# Side chains at work: a minibinder for a DUF4325 protein

Our target is a DUF4325 domain-containing protein from Rhodobacterales.

Target sequence: MLTIDLSKLTRHKVTMLTGHPRGLEARTMYALDAIDGADETAVIVAPVELDTITPSFVQGFLAASLRHLGEENLRRKYDVSHLPSFLQEDFETGLQRLLLHLRAKNKVVH

Starting binder: SEEELLEEIEKEIEKLLRELLKEARNVIEKIRKKYPNITYTIEVFISKEGYLVVRVTVTYANGVKQIFNADWGIDELLN

Every structure and binding effect here is computed, and would take experiments to confirm.

## 1. V27A

We begin in the binder's first helix, where V27 rests against target M16. After V27A, the binder is predicted to match the affinity of the starting design, which remains our reference, the best design so far.

Alanine only grazes M16, and binder D71 stops packing against target H20. Apparently this spot can spare some hydrophobic bulk.

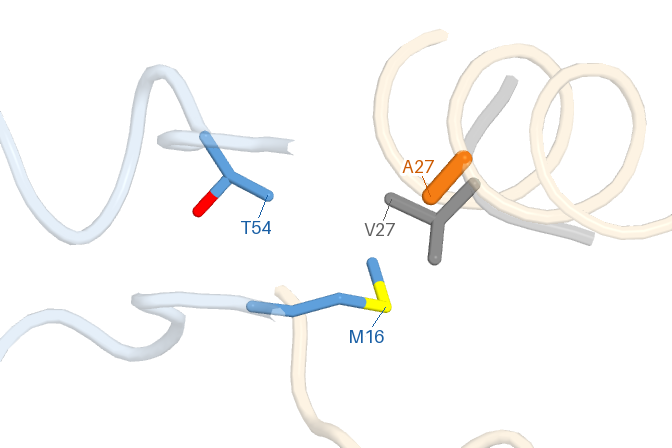
V27A beside target M16 and T54, with the old side chain in gray, the new one in orange and target residues in blue. Only one of the repeated predictions is pictured each time, with dashes for its possible hydrogen bonds; only those that persist from model to model count as bonds in the text.

## 2. E12D+K34Q+E76K

Binder E12, in the first helix, has no lasting target contact. Further along, K34 forms a salt bridge with target D51, while E76, in the second helix, hydrogen-bonds to target Q59. The mutant is predicted to fall far short of the reference.

No reliable bound arrangement emerges. Removing the charge that faces D51 could hurt, as could reversing the charge at 76, but we cannot separate the substitutions.

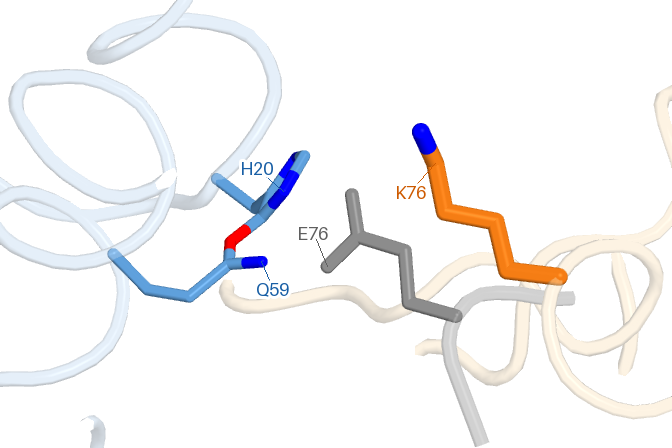
E76K near target H20 and Q59, with the mutant overlaid on the reference pose.

## 3. L16Y

Binder L16, in the first helix, just brushes target H101. It seems from the prediction that L16Y binds about as strongly as the reference, so leucine stays.

Tyrosine reaches target H101 and A104, but only lightly. The ring probably finds too little surface to bury.

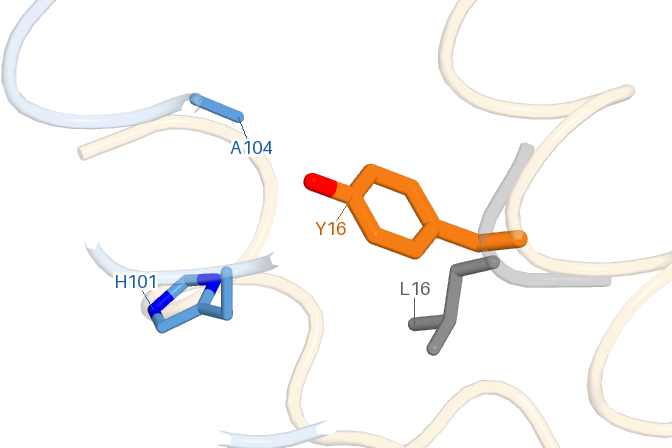
L16Y with target H101 and A104.

## 4. D71E

Now look at the binder's third strand. D71 packs against target G19 and H20, hydrogen-bonds to the H20 backbone, and uses its own backbone to bond to target S56. Here D71E lowers predicted binding.

Glutamate keeps those hydrogen bonds, but its packing moves to H20 and P21. Binder Y51 loses its packing on P21, and a new salt bridge from binder E76 to target K105 does not compensate. The shorter aspartate may simply fit this space better.

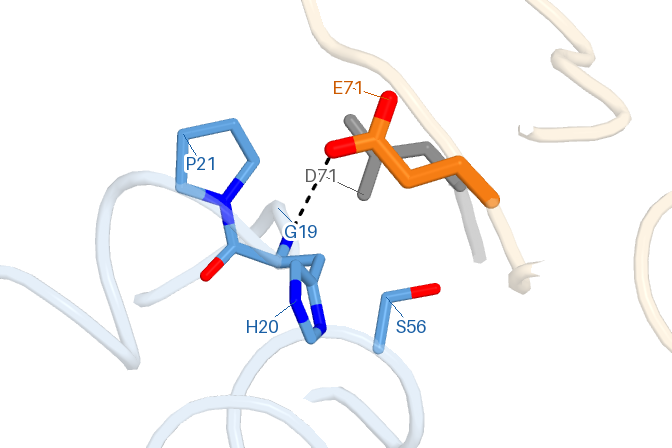
D71E among target G19, H20, P21 and S56.

## 5. E8M+K30S+D71Y

In the binder's first helix, E8 makes no regular target contact, while K30 packs against and hydrogen-bonds to target T52. D71, as we saw, engages target G19, H20 and S56. This mutant probably binds far worse, going by the prediction.

Its placement on the target is uncertain. If a glutamate is already too long at 71, tyrosine could be harder still to fit, though either other substitution may contribute.

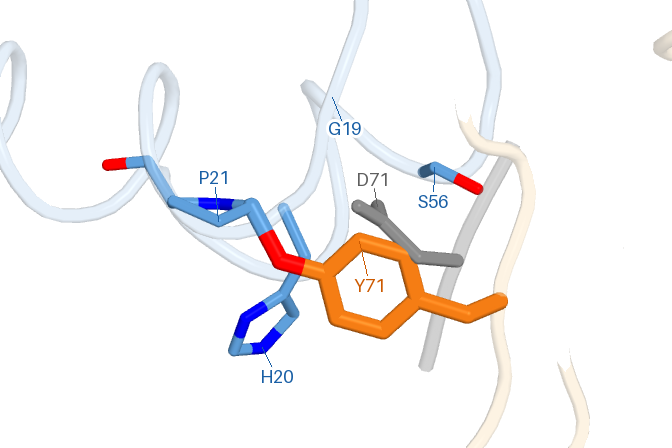
D71Y with target G19, H20, P21 and S56.

## 6. K30E+W72Y+E76I

Binder K30 contacts target T52, and binder E76 bonds to target Q59. W72, on the binder's third strand, lies against target Q59, R97, L98 and H101. Note that this combination sharply weakens predicted affinity.

There is no dependable complex to inspect. We have reversed a charge, shrunk a ring and removed a hydrogen-bonding group together, so no single substitution can take the blame.

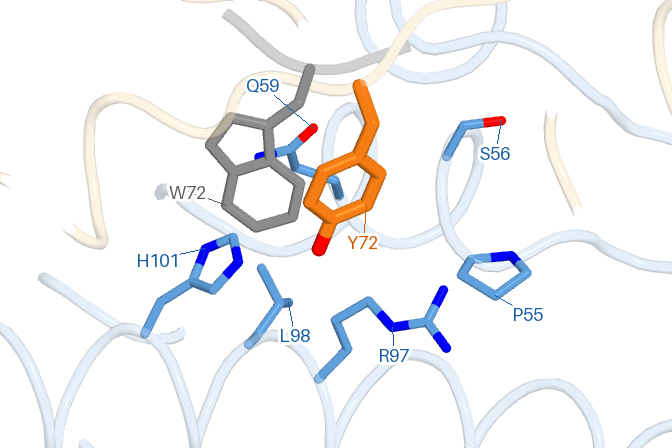
W72Y amid target P55, S56, Q59, R97, L98 and H101.

## 7. E23R

E23 is a busy residue in the binder's first helix. It packs against target T54, P55 and S56, hydrogen-bonds to T54 and to both the side chain and backbone of S56, and forms a salt bridge with target R97. After E23R, we expect a large loss of affinity.

The mutant finds no convincing position on the target. A carboxylate accepts hydrogen bonds from hydroxyls and backbone amides, whereas arginine donates them, so that network is probably lost. Positive charge near R97 may add to the cost.

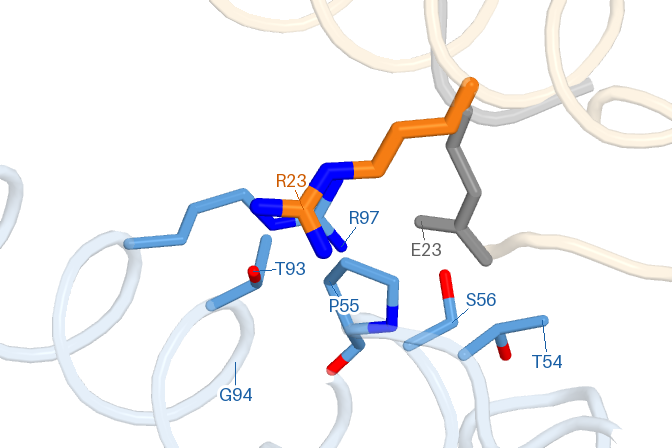
E23R overlaid on the reference pose, near target T54, P55, S56 and R97.

## 8. E10R+D75A+L77I

Neither E10 in the binder's first helix nor D75 in its second holds a target contact, and nearby L77 only skims target H101. The binder bearing these substitutions is predicted to underperform the reference badly.

No trustworthy binding mode appears, and such sparse original contacts do not explain why. The short second helix might be disturbed, but that is conjecture.

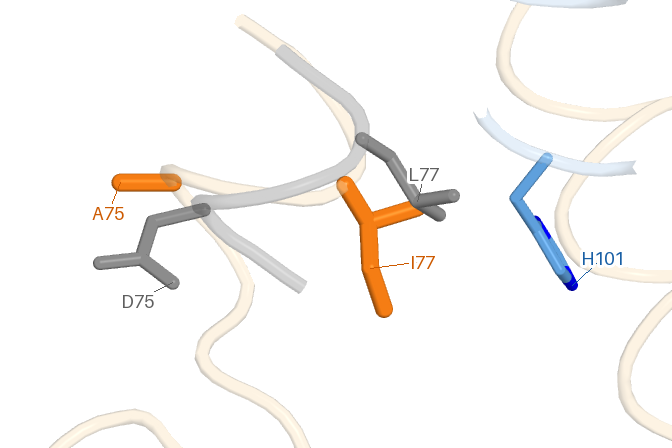
L77I and D75A overlaid on the reference pose, with target H101.

## 9. A70T

A70, on the binder's third strand, makes glancing contact with target S56. The A70T mutant seems, in the calculation, to bind far less strongly than the reference.

Its bound position is unresolved. Threonine branches right next to the backbone, and there may be no room for that beside the hydrogen bonds of binder D71.

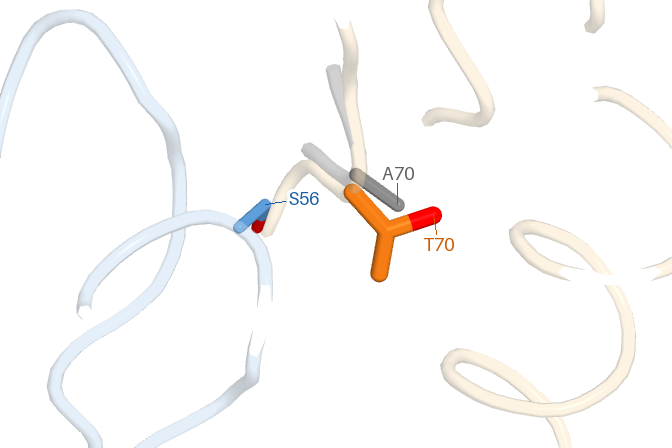
A70T next to target S56.

## 10. A70V

Stay with that alanine by target S56, and consider valine, which is shaped like threonine but nonpolar. Here A70V lowers predicted binding steeply.

Valine lightly touches target T54 and S56. Binder N69 gains a backbone hydrogen bond to target T18, but binder D71 loses its backbone bond to S56. Polar and nonpolar branches both fare poorly, which suggests that bulk at 70 unsettles the strand.

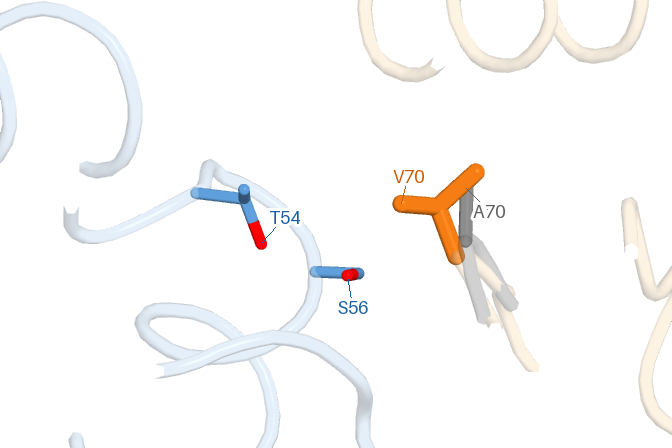
A70V with target T54 and S56.

## 11. E7Q

E7 sits early in the binder's first helix, without a persistent target partner. The E7Q mutant probably binds about equally, the prediction says, and we keep glutamate.

Glutamine finds no partner either, so this charge appears to matter little.

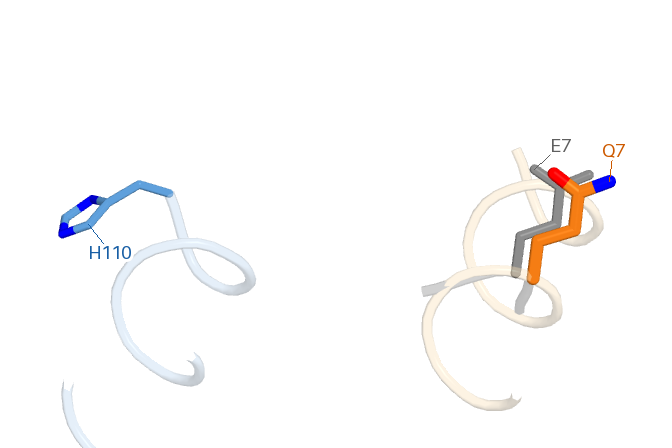
E7Q and target H110.

## 12. K22E

Binder K22, just before E23 in the first helix, also lacks a stable target contact. Note that K22E improves predicted affinity, making this mutant our new reference.

Glutamate makes no steady contact either, so direct interactions do not explain the gain. One possibility is that negative charge better suits the neighborhood of target R97.

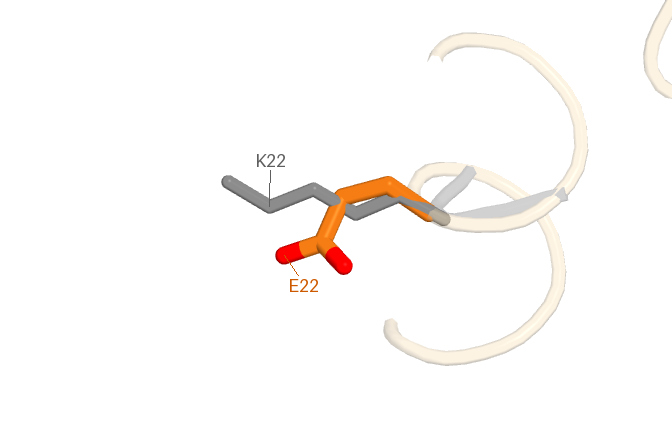
K22E, with no target residue close enough to draw.

## 13. K30A

In this reference, K30 of the binder's first helix forms a salt bridge with target D90. After K30A, the model shows a loss of affinity.

Alanine manages only a faint touch on target T52. It has neither the reach nor the charge to pair with D90, which likely accounts for the loss.

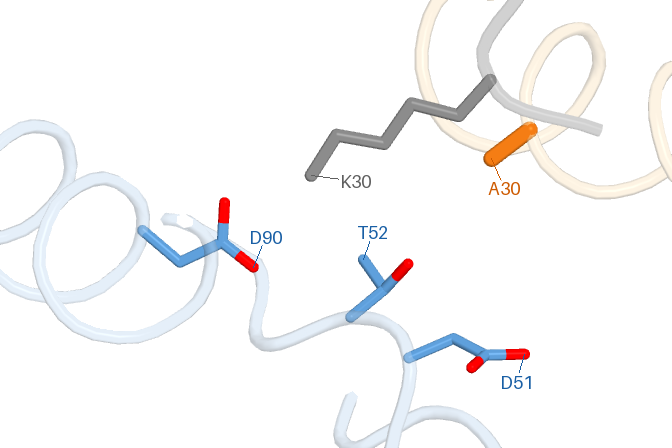
K30A with target D51, T52 and D90.

## 14. W72Y

Binder W72 now packs against target Q59, L98 and H101. The binder bearing W72Y is predicted to outperform the reference, and takes its place, carrying K22E along.

Tyrosine keeps the packing on Q59 and H101 and adds a hydrogen bond to H101, although the L98 contact goes and binder E19 stops packing against target R97. A smaller ring with a hydroxyl may suit this partly polar surface. Mutant 6 also contained W72Y, which shows how a combination can hide a useful substitution.

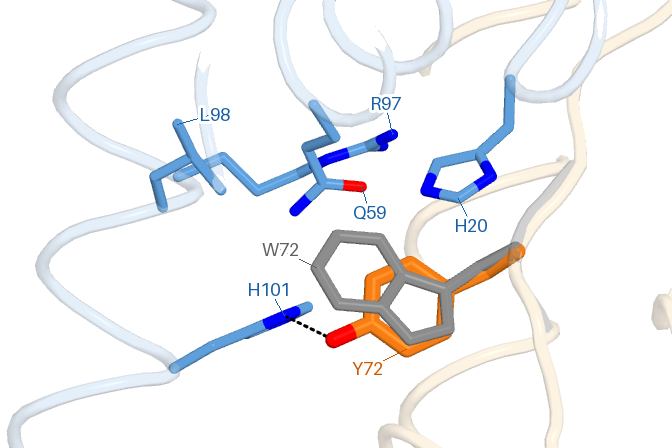
W72Y among target H20, Q59, R97, L98 and H101.

## 15. N69D

N69, on the binder's third strand, makes a backbone-to-backbone hydrogen bond with target G19. It seems that N69D binds about as strongly as the reference in the model, so asparagine stays.

The bond survives, as we might expect when it uses no side-chain atoms. Binder Q66 loses its packing on target M16, at no apparent cost.

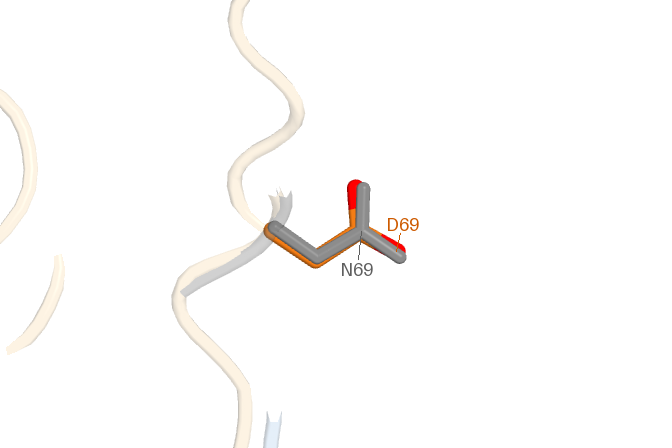
N69D, with no target residue within drawing range.

## 16. V27T+G73P+L78V

Binder V27 leans on target M16. G73, on the binder's third strand, and L78, in its second helix, have no settled target contacts. Here the substitutions together raise predicted binding greatly, and all are carried into the new reference.

T27 still packs against M16, V78 remains without a partner, and P73 joins binder Y72 in packing against target H20. Binder K30 packs against target T52, and the salt bridge to target R97 passes from binder E23 to E22. Meanwhile, binder Q66 and D71 lose their packing on target M16 and G19, respectively.

Proline may both add contact surface and stiffen a flexible backbone. That is an appealing explanation, but no mutant tests it alone.

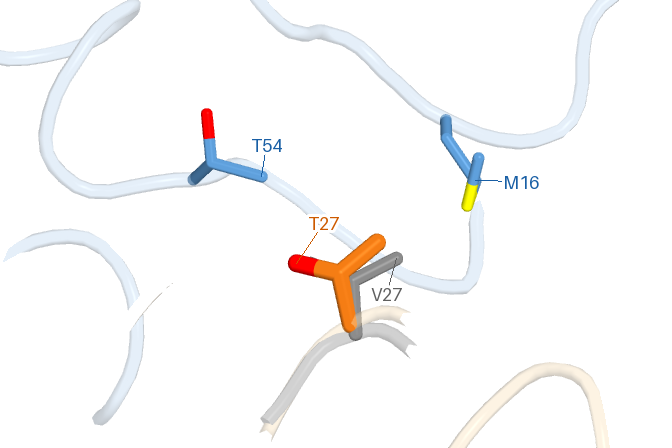
V27T beside target M16 and T54.

## 17. E23V

Binder E23 no longer pairs with target R97, but still packs against target T54, P55 and S56 and hydrogen-bonds to T54 and S56. The E23V mutant probably binds far worse, according to the model.

As with arginine, no credible complex forms. Neither replacement can accept those hydrogen bonds, suggesting that they matter even without the salt bridge.

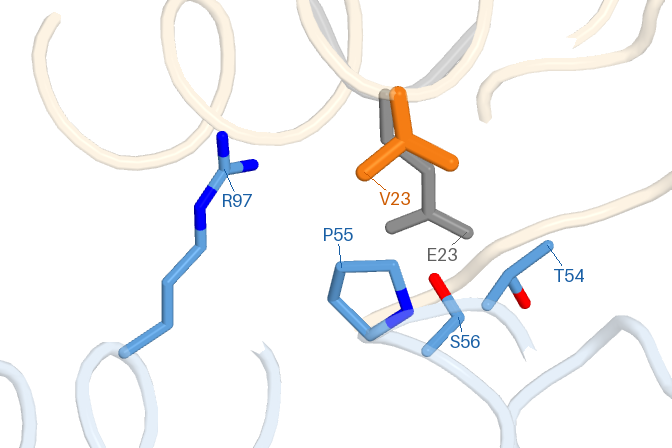
E23V overlaid on the reference pose, with target T54, P55, S56 and R97.

## 18. F68W

F68, on the binder's third strand, sits against target T18. Note that F68W leaves predicted affinity essentially as it is, so we retain phenylalanine.

Tryptophan covers target M16 as well as T18. There appears to be room for a larger ring, but extra contact need not bring extra affinity.

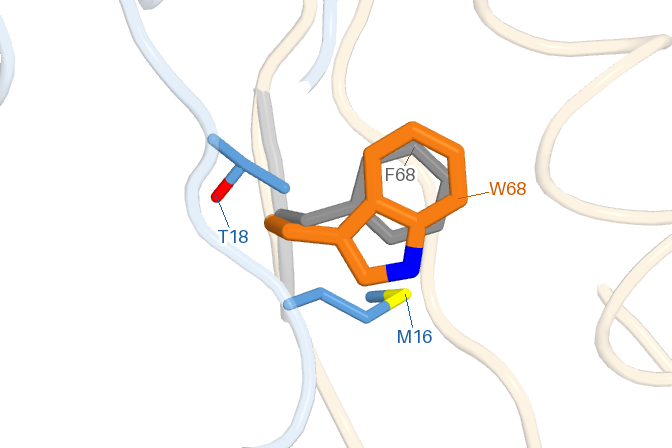
F68W with target M16 and T18.

## 19. E22R+Y72W+L77I

Binder E22 pairs with target R97, binder Y72 packs against target H20, Q59 and H101, and binder L77 brushes target H101 and K105. After these substitutions, the binder is predicted to lose a great deal of affinity.

The binder shifts on the target. Its R22 and I77 have no steady partners, and its W72 lands on target P21 and the target's own R22. Binder E19 loses its hydrogen bond to H101, and binder E76 its salt bridge to target R67. Undoing the earlier gains at 22 and 72 plausibly contributes, though we cannot apportion the loss.

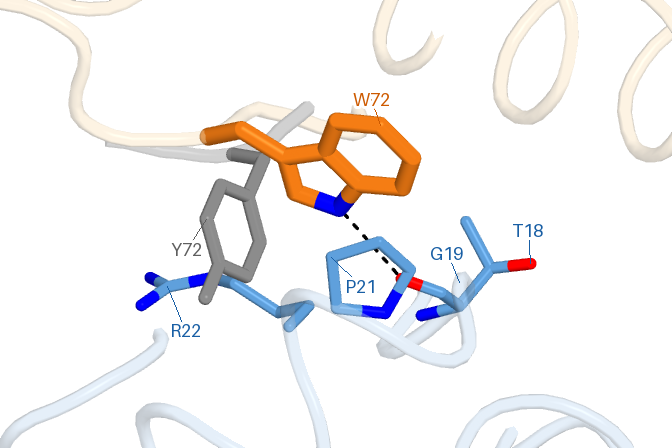
Y72W with target T18, G19, P21 and R22, and the reference binder overlaid on the mutant's pose.

## What this target wants

The best design overall is mutant 16, carrying K22E+V27T+W72Y+G73P+L78V. It is predicted to bind far better than the starting design, with a confidently modelled interface.

Final binder: SEEELLEEIEKEIEKLLRELLEEARNTIEKIRKKYPNITYTIEVFISKEGYLVVRVTVTYANGVKQIFNADYPIDELVN

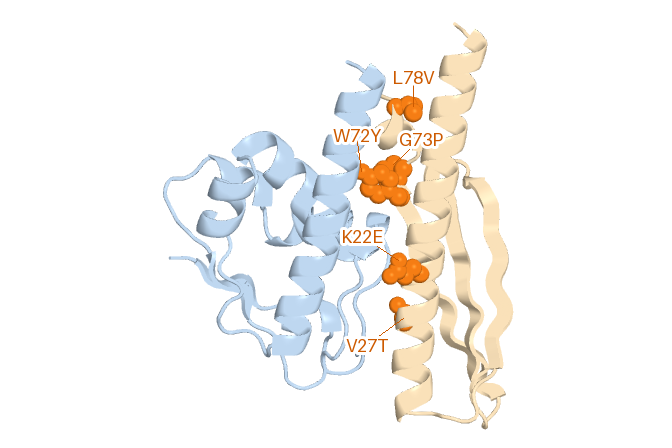
The final complex, with the target in pale blue, the binder in pale orange and side chains that differ from the start as orange spheres.

Along the binder's first helix, the predictions favor glutamate at 23 to accept hydrogen bonds from target T54 and S56, another glutamate at 22 near target R97, and lysine at 30 to reach target D90. Binder E19 bonds to target H101, K34 pairs with target D51, and T27 and I31 cover target M16, though 19, 31 and 34 were never tested alone.

On the binder's third strand, they favor an aromatic ring at 68 over target T18, a small alanine at 70, and a short aspartate at 71 against the target's H20 backbone. Tyrosine is preferred to tryptophan at 72, where it meets target H20, Q59 and H101. Binder Y51 and P73 also pack against H20, with the proline supported only as part of a combination. In the second helix, binder E76 pairs with target R67 and K105.

The predictions argue against replacing the carboxylate at 23, branching at 70, lengthening 71 or trimming the lysine at 30. Added bulk at 16 or 68 brings no computed gain. Above all, they favor well-placed polar groups and a close fit along the strand.